# Side-chain replacements in a nanobody against a HAD superfamily hydrolase

Target, a Bacillota HAD superfamily hydrolase (subfamily IA, TIGR02254): MKKYIFLDIDNTLLDFNKCSKISIQEGFKKYGITYHEDVFDTFVKINDSLWEQIEEGKLTKTKLYEIRWNTIFRALKIDFEGHVFERYFVNSLNYIAKEVDGAYDLLQYLSNKYEVFLTSNAPYDQQWNRLKIADMLKYVKKIYASEKIGCAKPNKRFFNYCINDIGITDKNEIMIIGDSYSADVQGGINSQIETIWFDRNKKGINDSLATYKINSLYEIMNIL

Starting nanobody: EVQLLESGGGEVQPGGSLRLSCAASGFTFSSYNMSWYRQAPGKQREWVSVINTDGTTYYAESVKGRFTISRDNAKNTLYLQMSSLRAEDTAVYYCARFNKENPGQFKISWGQGTLVTVKP

In silico complex, binder last:
């Protein structure tokens, strides 16, 4: 019955937190900035808030790249040029591809049974290169990034673009899989597409509208 | 009607071993990927292991190297061999089959569960 998988990348296939922590630690060393234990938690808090605003249509990705590291450095009271670190950070992430547990096995499993398409609110070239490094490109038909589409998840125009580009005529043949409730699950709700929510942090949202909730990617082999 | 009947639970000492069985009926067992789940007191039900129709197996990190899932398609039986048991393995263990992707039938078929208690 299902034929098409729309699968998120960051924190679903590639562990963005592991990748970004490595990048930040290496960047702080590169620029002579003392790394405190609060740095990564501050990055996560601010980055999550900014991406949530993008998902709500209140911020553009262009603006995020202009303000993210300035905002973080102000919060940490670090006197360093945010745009210099942002350029380093985005470039560094092109070369860091740490998988989420089970991600490669899942792609191999799904690609044998379904047409697999990746979806992301992050830049296309970054995600393409990371998937190449992780040897995951051979399992996917196409990567759909909000940059190339002109709108972000959970906007229904994002998934409508994907559906039209692929030529899908029956939304019941699609499963959306992702870790972000606000992007992936809400995107499925907005587009009337069934979803698997990968609740890796066990947030356990009451009255979740996802079709399935899982805590391990291996559970998808029971569903699909 | 799908039926899943777990057995083999009991009390064990830390470091001990148990073998759980799940007798399946009412469906073509060999056509389904099969899983074990567990639910500790006061916790959410969590996935433990899966065995696919081609025999490939995967495990939760917390049980990797200690638990072995297997299946006997001739006997319609799923197994979980547990060794090096720890107190945190104390739970009700369930075998599970997910329905194939039919619209309106996205349900998990559960057994009634079998209790495993590892004495502290």
């Amino acid at each position: 019955m299902k034929k098409y998988i729309f699968l998120d990348i960051d924190n679903t296939l590639l562990d963005f937190n592991k990748c970004s922590k490595i990048s930040i630690q290496e960047g702080f060393k590169k620029y002579g900035i003392t790394y405190h234990e609060d740095v990564f938690d501050t990055f996560v808090k601010i980055n999550d808030s900014l991406w949530e605003q993008i998902e709500e249509g209140k911020l553009t990705k262009t603006k995020l790249y202009e303000i993210r590291w300035n905002t973080i450095f102000r919060a940490l009271k670090i006197d360093f040029e945010g745009h210099v670190f942002e350029r380093y950070f985005v470039n560094s992430l092109n070369y860091i591809a740490k998988e989420v547990d089970g991600a490669y096995d899942l792609l191999q499993y799904l690609s044998n049974k379904y047409e697999v398409f990746l979806t992301s609110n992050a830049p296309y070239d970054q995600q393409w290169n990371r998937l190449k490094i992780a040897d995951m490109l051979k399992y996917v038909k196409k990567i759909y990034a909000s940059e190339k589409i002109g709108c972000a998840k959970p906007n229904k125009r994002f998934f409508n673009y994907c559906i039209n580009d692929i030529g899908i005529t029956d939304k019941n043949e699609i499963m959306i899989i992702g870790d972000s409730y606000s992007a992936d699950v809400q995107g499925g709700i907005n587009s009337q597409i069934e979803t698997i929510w990968f609740d890796r942090n066990k947030k356990g949202i009451n009255d979740s509208l996802a079709t399935y909730k899982i805590n391990s990617l291996y559970e998808i082999m029971n569903i699909l | 009607e799908v039926q899943l009947l777990e057995s083999g639970g009991g009390e064990v000492q830390p470091g001990g071993s148990l073998r759980l069985s799940c007798a399946a009926s009412g469906f073509t067992f060999s056509s389904y990927n099969m899983s074990w789940y567990r639910q500790a007191p006061g916790k959410q039900r969590e996935w433990v292991s899966v065995i696919n129709t081609d025999g490939t197996t995967y495990y939760a990190e917390s049980v990797k190297g200690r638990f072995t899932i297997s299946r006997d398609n001739a006997k319609n039986t799923l197994y979980l061999q547990m060794s090096s048991l720890r107190a945190e393995d104390t739970a009700v263990y369930y075998c599970a089959r997910f329905n194939k992707e039919n619209p309106g039938q996205f349900k998990i078929s559960w057994g009634q569960g079998t209790l495993v208690t590892v004495k502290p």

The site comprises the target's C-terminal stretch, roughly Tyr212 to Leu224, and neighbouring helical residues including Asp105 and Tyr109. The nanobody meets it with both CDR loops and framework. Numbering runs sequentially along each chain and follows no antibody scheme.

All structures and binding effects here are predicted; none is measured. Each round is compared with the baseline, the best design so far.

## Round 1

Problem: What does changing the binder's lysine 107 to isoleucine, in CDR3, do?

Solution: The variant performs about the same in silico, so the baseline stays. Neither side chain keeps hold of the target, which may explain the tolerance. Elsewhere, the binder's Gly104 backbone gains a hydrogen bond to target Glu194, while binder Phe98 loses contact with target Tyr212.

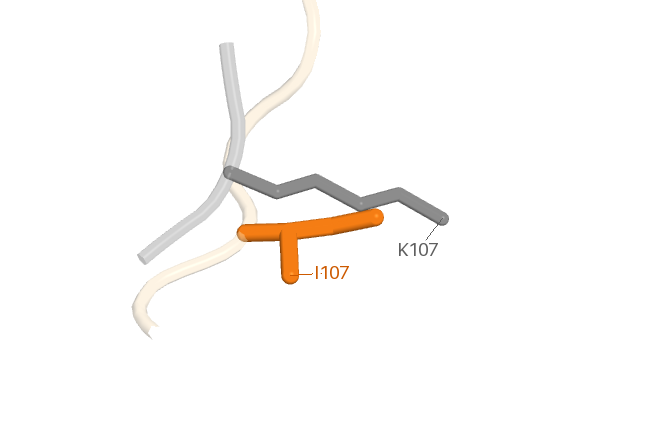
Lysine 107 to isoleucine, old side chain gray and new orange, with no target residue (otherwise blue) near enough to draw. Throughout, dashed lines are the polar contacts of just the one model drawn; the text goes by what most predictions agree on, which may be fewer bonds.

## Round 2

Problem: How does the binder fare with asparagine 33 to leucine, in CDR1?

Solution: It underperforms in silico, and Asn33 stays. The asparagine hydrogen-bonds to target Tyr109 and the backbone of target Met221. Leucine is similar in size but lacks the polar amide, and the model cannot place this variant reliably.

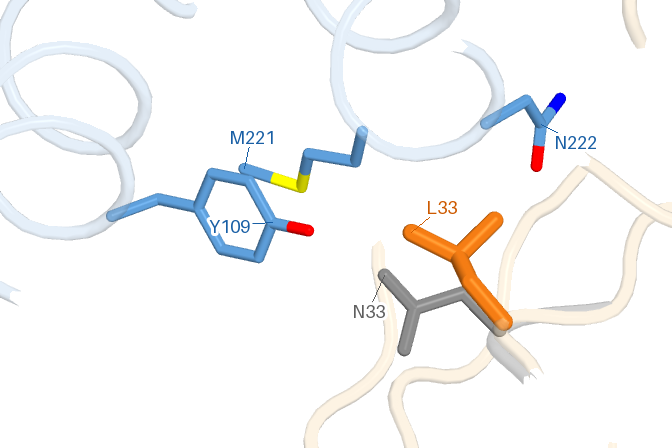
Asparagine 33 to leucine, overlaid on the earlier pose beside target Tyr109, Met221 and Asn222.

## Round 3

Problem: What follows from methionine 34 to serine in the binder's CDR1?

Solution: The variant is far more likely to bind, by the model, and becomes the baseline. Contacts do not explain this: Met34 only grazes target Asn222, and Ser34 makes no lasting contact. This position usually faces a nanobody's core, so a smaller residue may let the flanking Asn33 and Ser35 settle better against the target.

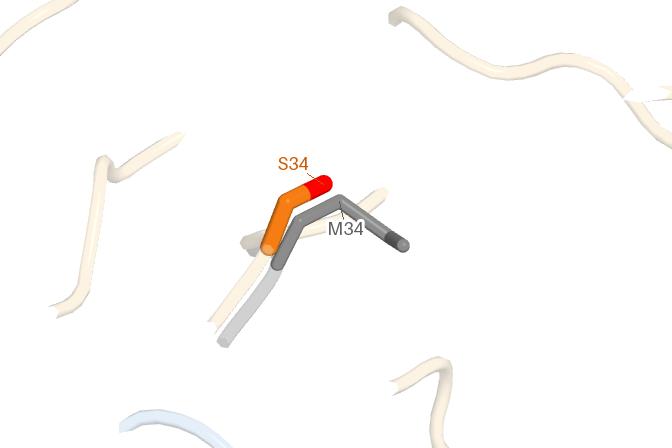
Methionine 34 to serine, with no target residue near enough to draw.

## Round 4

Problem: Does phenylalanine 106 to leucine, in the binder's CDR3, change the prediction?

Solution: The two designs are roughly level in silico, and Phe106 is kept. Its ring lies against target Tyr212 and Ile223, whereas leucine reaches only Tyr212. A smaller hydrophobic side chain appears sufficient here.

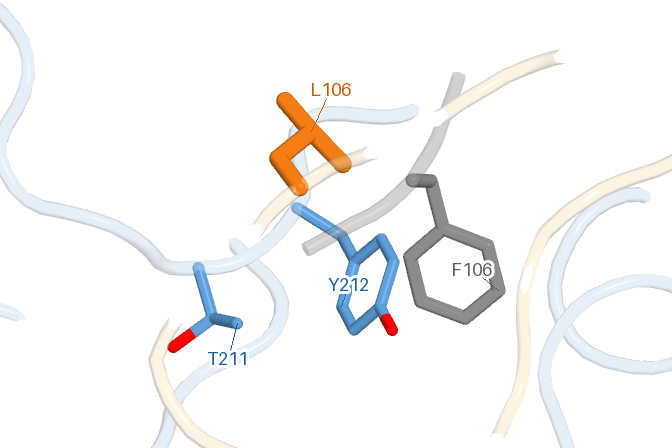
Phenylalanine 106 to leucine near target Thr211 and Tyr212, with the old binder overlaid on the new pose.

## Round 5

Problem: What is the effect of asparagine 33 to isoleucine in the binder?

Solution: This design underperforms by a wide margin in silico and is dropped. Its placement is uncertain, but isoleucine's branched hydrocarbon cannot reproduce the hydrogen bonds to target Tyr109 and the Met221 backbone.

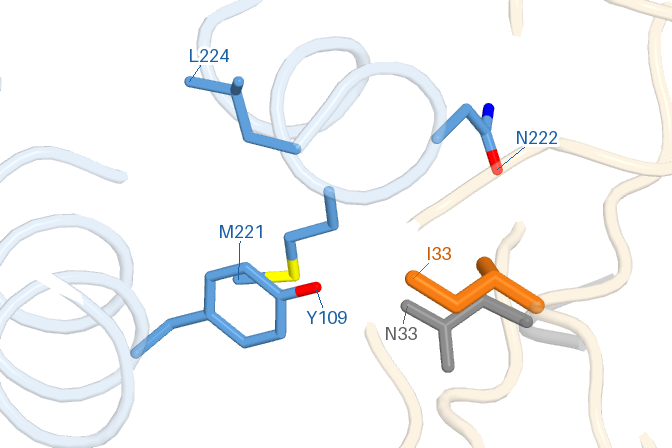
Asparagine 33 to isoleucine, overlaid on the earlier pose beside target Tyr109, Met221 and Leu224.

## Round 6

Problem: How does asparagine 33 to valine affect the binder?

Solution: By the model, binding becomes much less likely, so the baseline stands. No dependable pose emerges. Valine is compact, which suggests that losing the hydrogen bonds to target Tyr109 and Met221 matters even without added bulk.

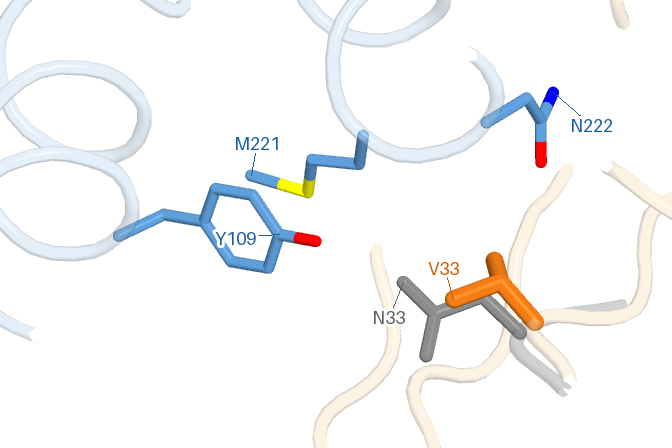
Asparagine 33 to valine, set on the earlier pose near target Tyr109, Met221 and Asn222.

## Round 7

Problem: What happens on changing the binder's asparagine 33 to arginine?

Solution: The replacement heavily underperforms in silico and is set aside, with no clear docking arrangement. Arginine can donate hydrogen bonds, but its long, charged side chain probably fits poorly where asparagine links target Tyr109 and Met221.

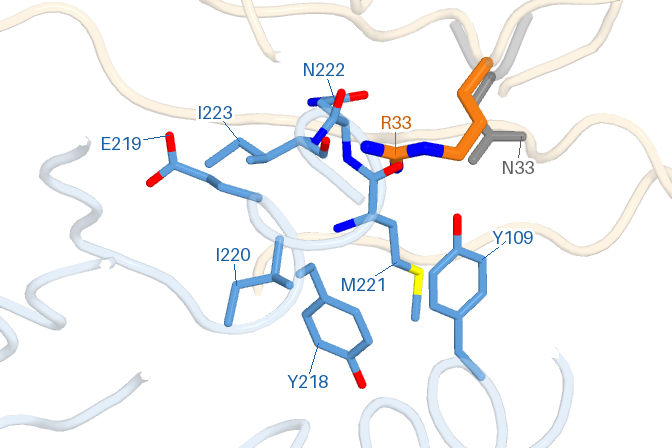
Asparagine 33 to arginine, overlaid on the earlier pose among target Tyr109 and Tyr218 through Ile223.

## Round 8

Problem: In the binder's CDR2, what does tyrosine 58 to isoleucine do?

Solution: It makes the design far less likely to bind, by the model, and Tyr58 remains. Tyrosine rests against target Asp105, Tyr218 and Met221. The variant cannot be positioned with confidence; isoleucine, though hydrophobic, presumably cannot cover that patch as a flat ring does.

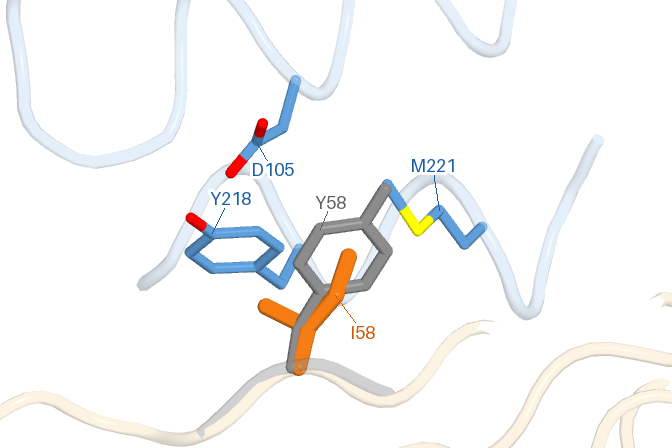
Tyrosine 58 to isoleucine, set on the earlier pose beside target Asp105, Tyr218 and Met221.

## Round 9

Problem: How does the binder respond to tyrosine 58 to arginine?

Solution: It underperforms sharply in silico, leaving the baseline unchanged. Arginine could in principle pair with target Asp105, but no trustworthy pose supports that. A flexible, charged chain seems a poor substitute for a ring against target Tyr218 and Met221.

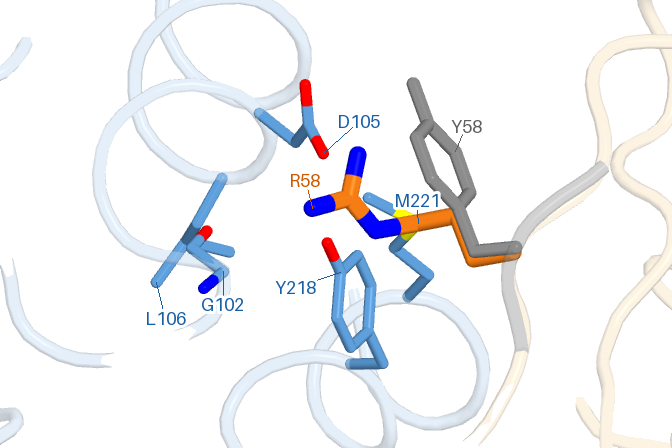
Tyrosine 58 to arginine, overlaid on the earlier pose near target Asp105, Leu106, Tyr218 and Met221.

## Round 10

Problem: What comes of changing the binder's tyrosine 58 to valine?

Solution: The model rates this variant much less likely to bind, and it is discarded. Its position on the target is unresolved. Valine is probably too short to span target Asp105, Tyr218 and Met221 as tyrosine does.

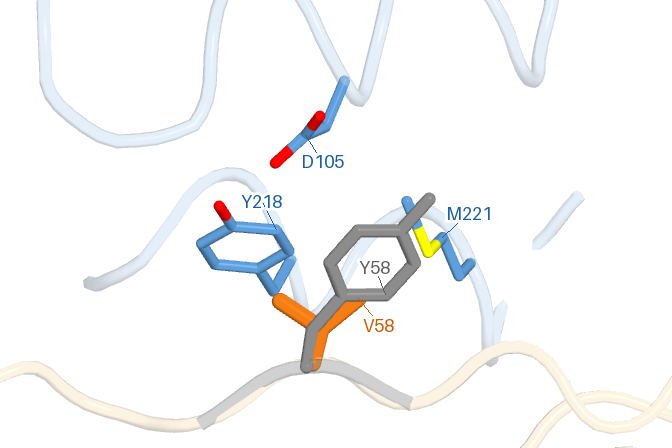
Tyrosine 58 to valine, set on the earlier pose beside target Asp105, Tyr218 and Met221.

## Round 11

Problem: What does asparagine 52 to leucine do in the binder's CDR2?

Solution: It outperforms the baseline in silico and is carried forward alongside Ser34. Asn52 only brushes target Tyr109 and Met221, while leucine packs against both. A nonpolar side chain plausibly suits that aromatic ring and methionine better. The gain comes despite binder Tyr37 losing its hydrogen bond to target Asn222.

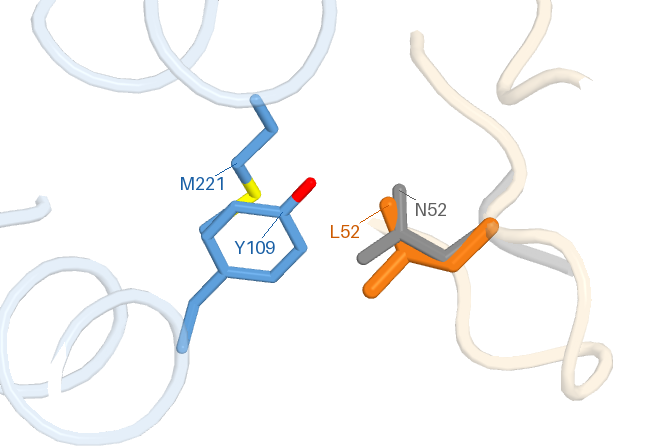
Asparagine 52 to leucine, with target Tyr109 and Met221.

## Round 12

Problem: How does lysine 100 to isoleucine, in the binder's CDR3, compare?

Solution: The variant is less likely to bind, by the model, so Lys100 stays. Lysine hydrogen-bonds to the backbone of target Leu224, although it sits near the likewise positive target Lys113. Isoleucine instead nestles against target Tyr212, Ile223 and Leu224.

Elsewhere, binder Ser35 trades its hydrogen bond to target Asn222 for packing, and binder Glu46 loses its salt bridge to target Lys202. The binder's Ala96 backbone gains a hydrogen bond to Asn222, and its Pro103 meets target Asn172. The lost polar contacts may outweigh these additions.

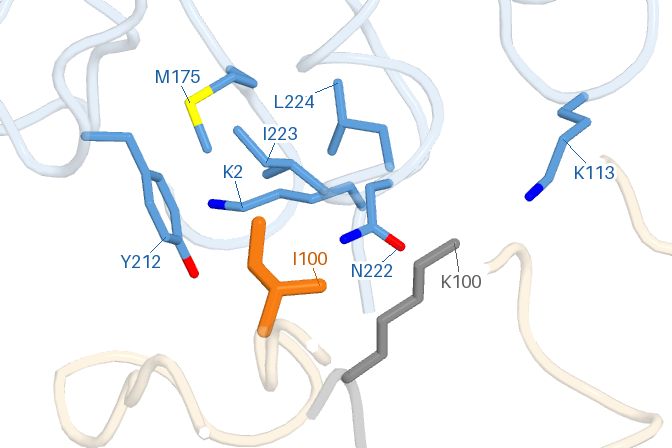
Lysine 100 to isoleucine, with target residues including Lys113, Tyr212, Ile223 and Leu224.

## Round 13

Problem: What results from asparagine 33 to glutamine in the binder?

Solution: In silico it underperforms severely, and it is not kept. Glutamine retains the amide but adds a methylene group, and the model finds no convincing pose. Bonding to target Tyr109 and the Met221 backbone appears to depend on asparagine's exact reach.

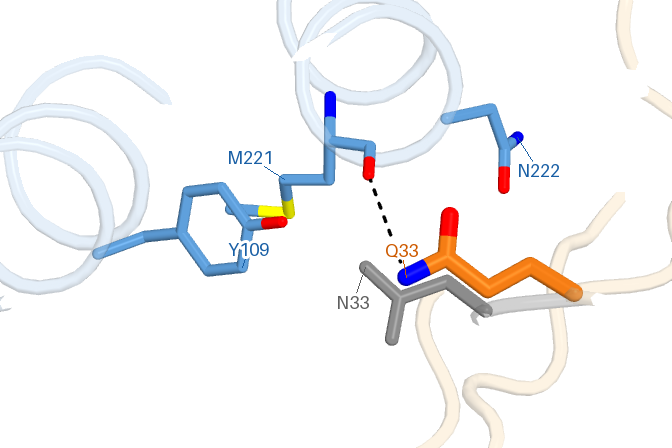
Asparagine 33 to glutamine, with target Tyr109, Met221 and Asn222.

## Round 14

Problem: Where does asparagine 33 to tryptophan leave the binder?

Solution: It is far less likely to bind, by the model, and the baseline holds. The complex is poorly defined. The bulky indole probably cannot fit where the small amide bonds to target Tyr109 and Met221.

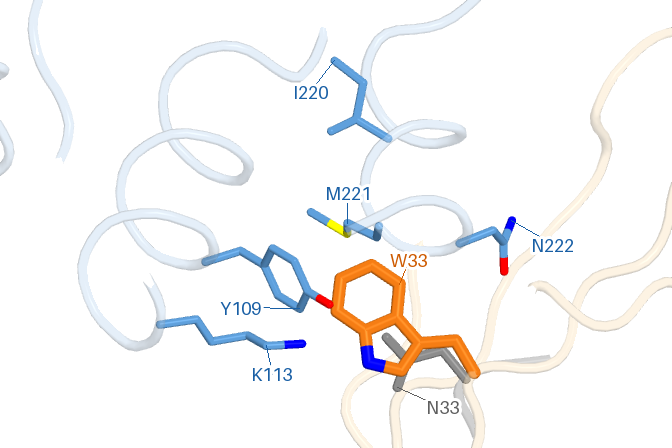
Asparagine 33 to tryptophan, overlaid on the earlier pose near target Tyr109, Lys113 and Met221.

## Round 15

Problem: With Leu52 present, what does changing the binder's serine 34 to methionine do?

Solution: The variant greatly underperforms in silico, so Ser34 is retained, consistent with round 3. Both residues merely skim target Asn222, so direct contacts again offer no explanation. The salt bridge between binder Glu46 and target Lys202 disappears, possibly reflecting an indirect shift in how the nanobody sits.

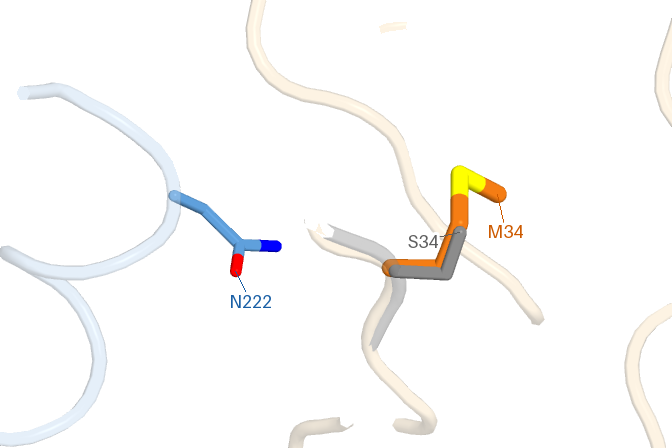
Serine 34 to methionine, with target Asn222.

## What does this target want from a binder?

The best design overall comes from round 11: EVQLLESGGGEVQPGGSLRLSCAASGFTFSSYNSSWYRQAPGKQREWVSVILTDGTTYYAESVKGRFTISRDNAKNTLYLQMSSLRAEDTAVYYCARFNKENPGQFKISWGQGTLVTVKP

It carries methionine 34 to serine and asparagine 52 to leucine, and far outperforms the start in silico. Confidence in its predicted interface is moderate.

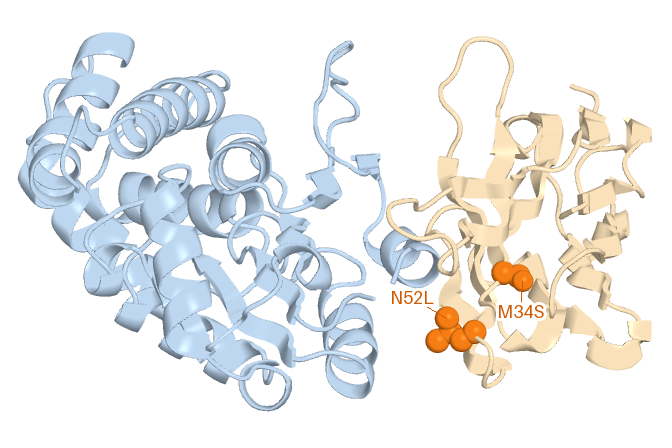
The final complex, with the target pale blue, the binder pale orange, and binder Ser34 and Leu52 as orange spheres.

The predictions favor a close fit around target Met221. Binder Asn33 supplies a short amide for that residue's backbone and target Tyr109, while binder Leu52 adds nonpolar packing on the same pair. Binder Tyr58 lays an aromatic side chain across target Asp105, Tyr218 and Met221. At binder position 34, serine is strongly preferred to methionine, apparently indirectly. At 100, hydrogen-bonding lysine is preferred to isoleucine despite the nearby positive charge.

Other contacts appear in the model but are untested by replacement. Binder Ser35 and Tyr37 hydrogen-bond to target Asn222 and Glu219, respectively, and binder Glu46 pairs with target Lys202. Binder Trp47 covers target Ser216, Tyr218 and Glu219, and binder Phe98 lies against target Asn222 and Ile223.

The model tolerates leucine at binder position 106 and isoleucine at 107, without clear benefit. It disfavors hydrophobic or longer residues at 33, even glutamine, and giving up the ring at 58 for isoleucine, valine or arginine.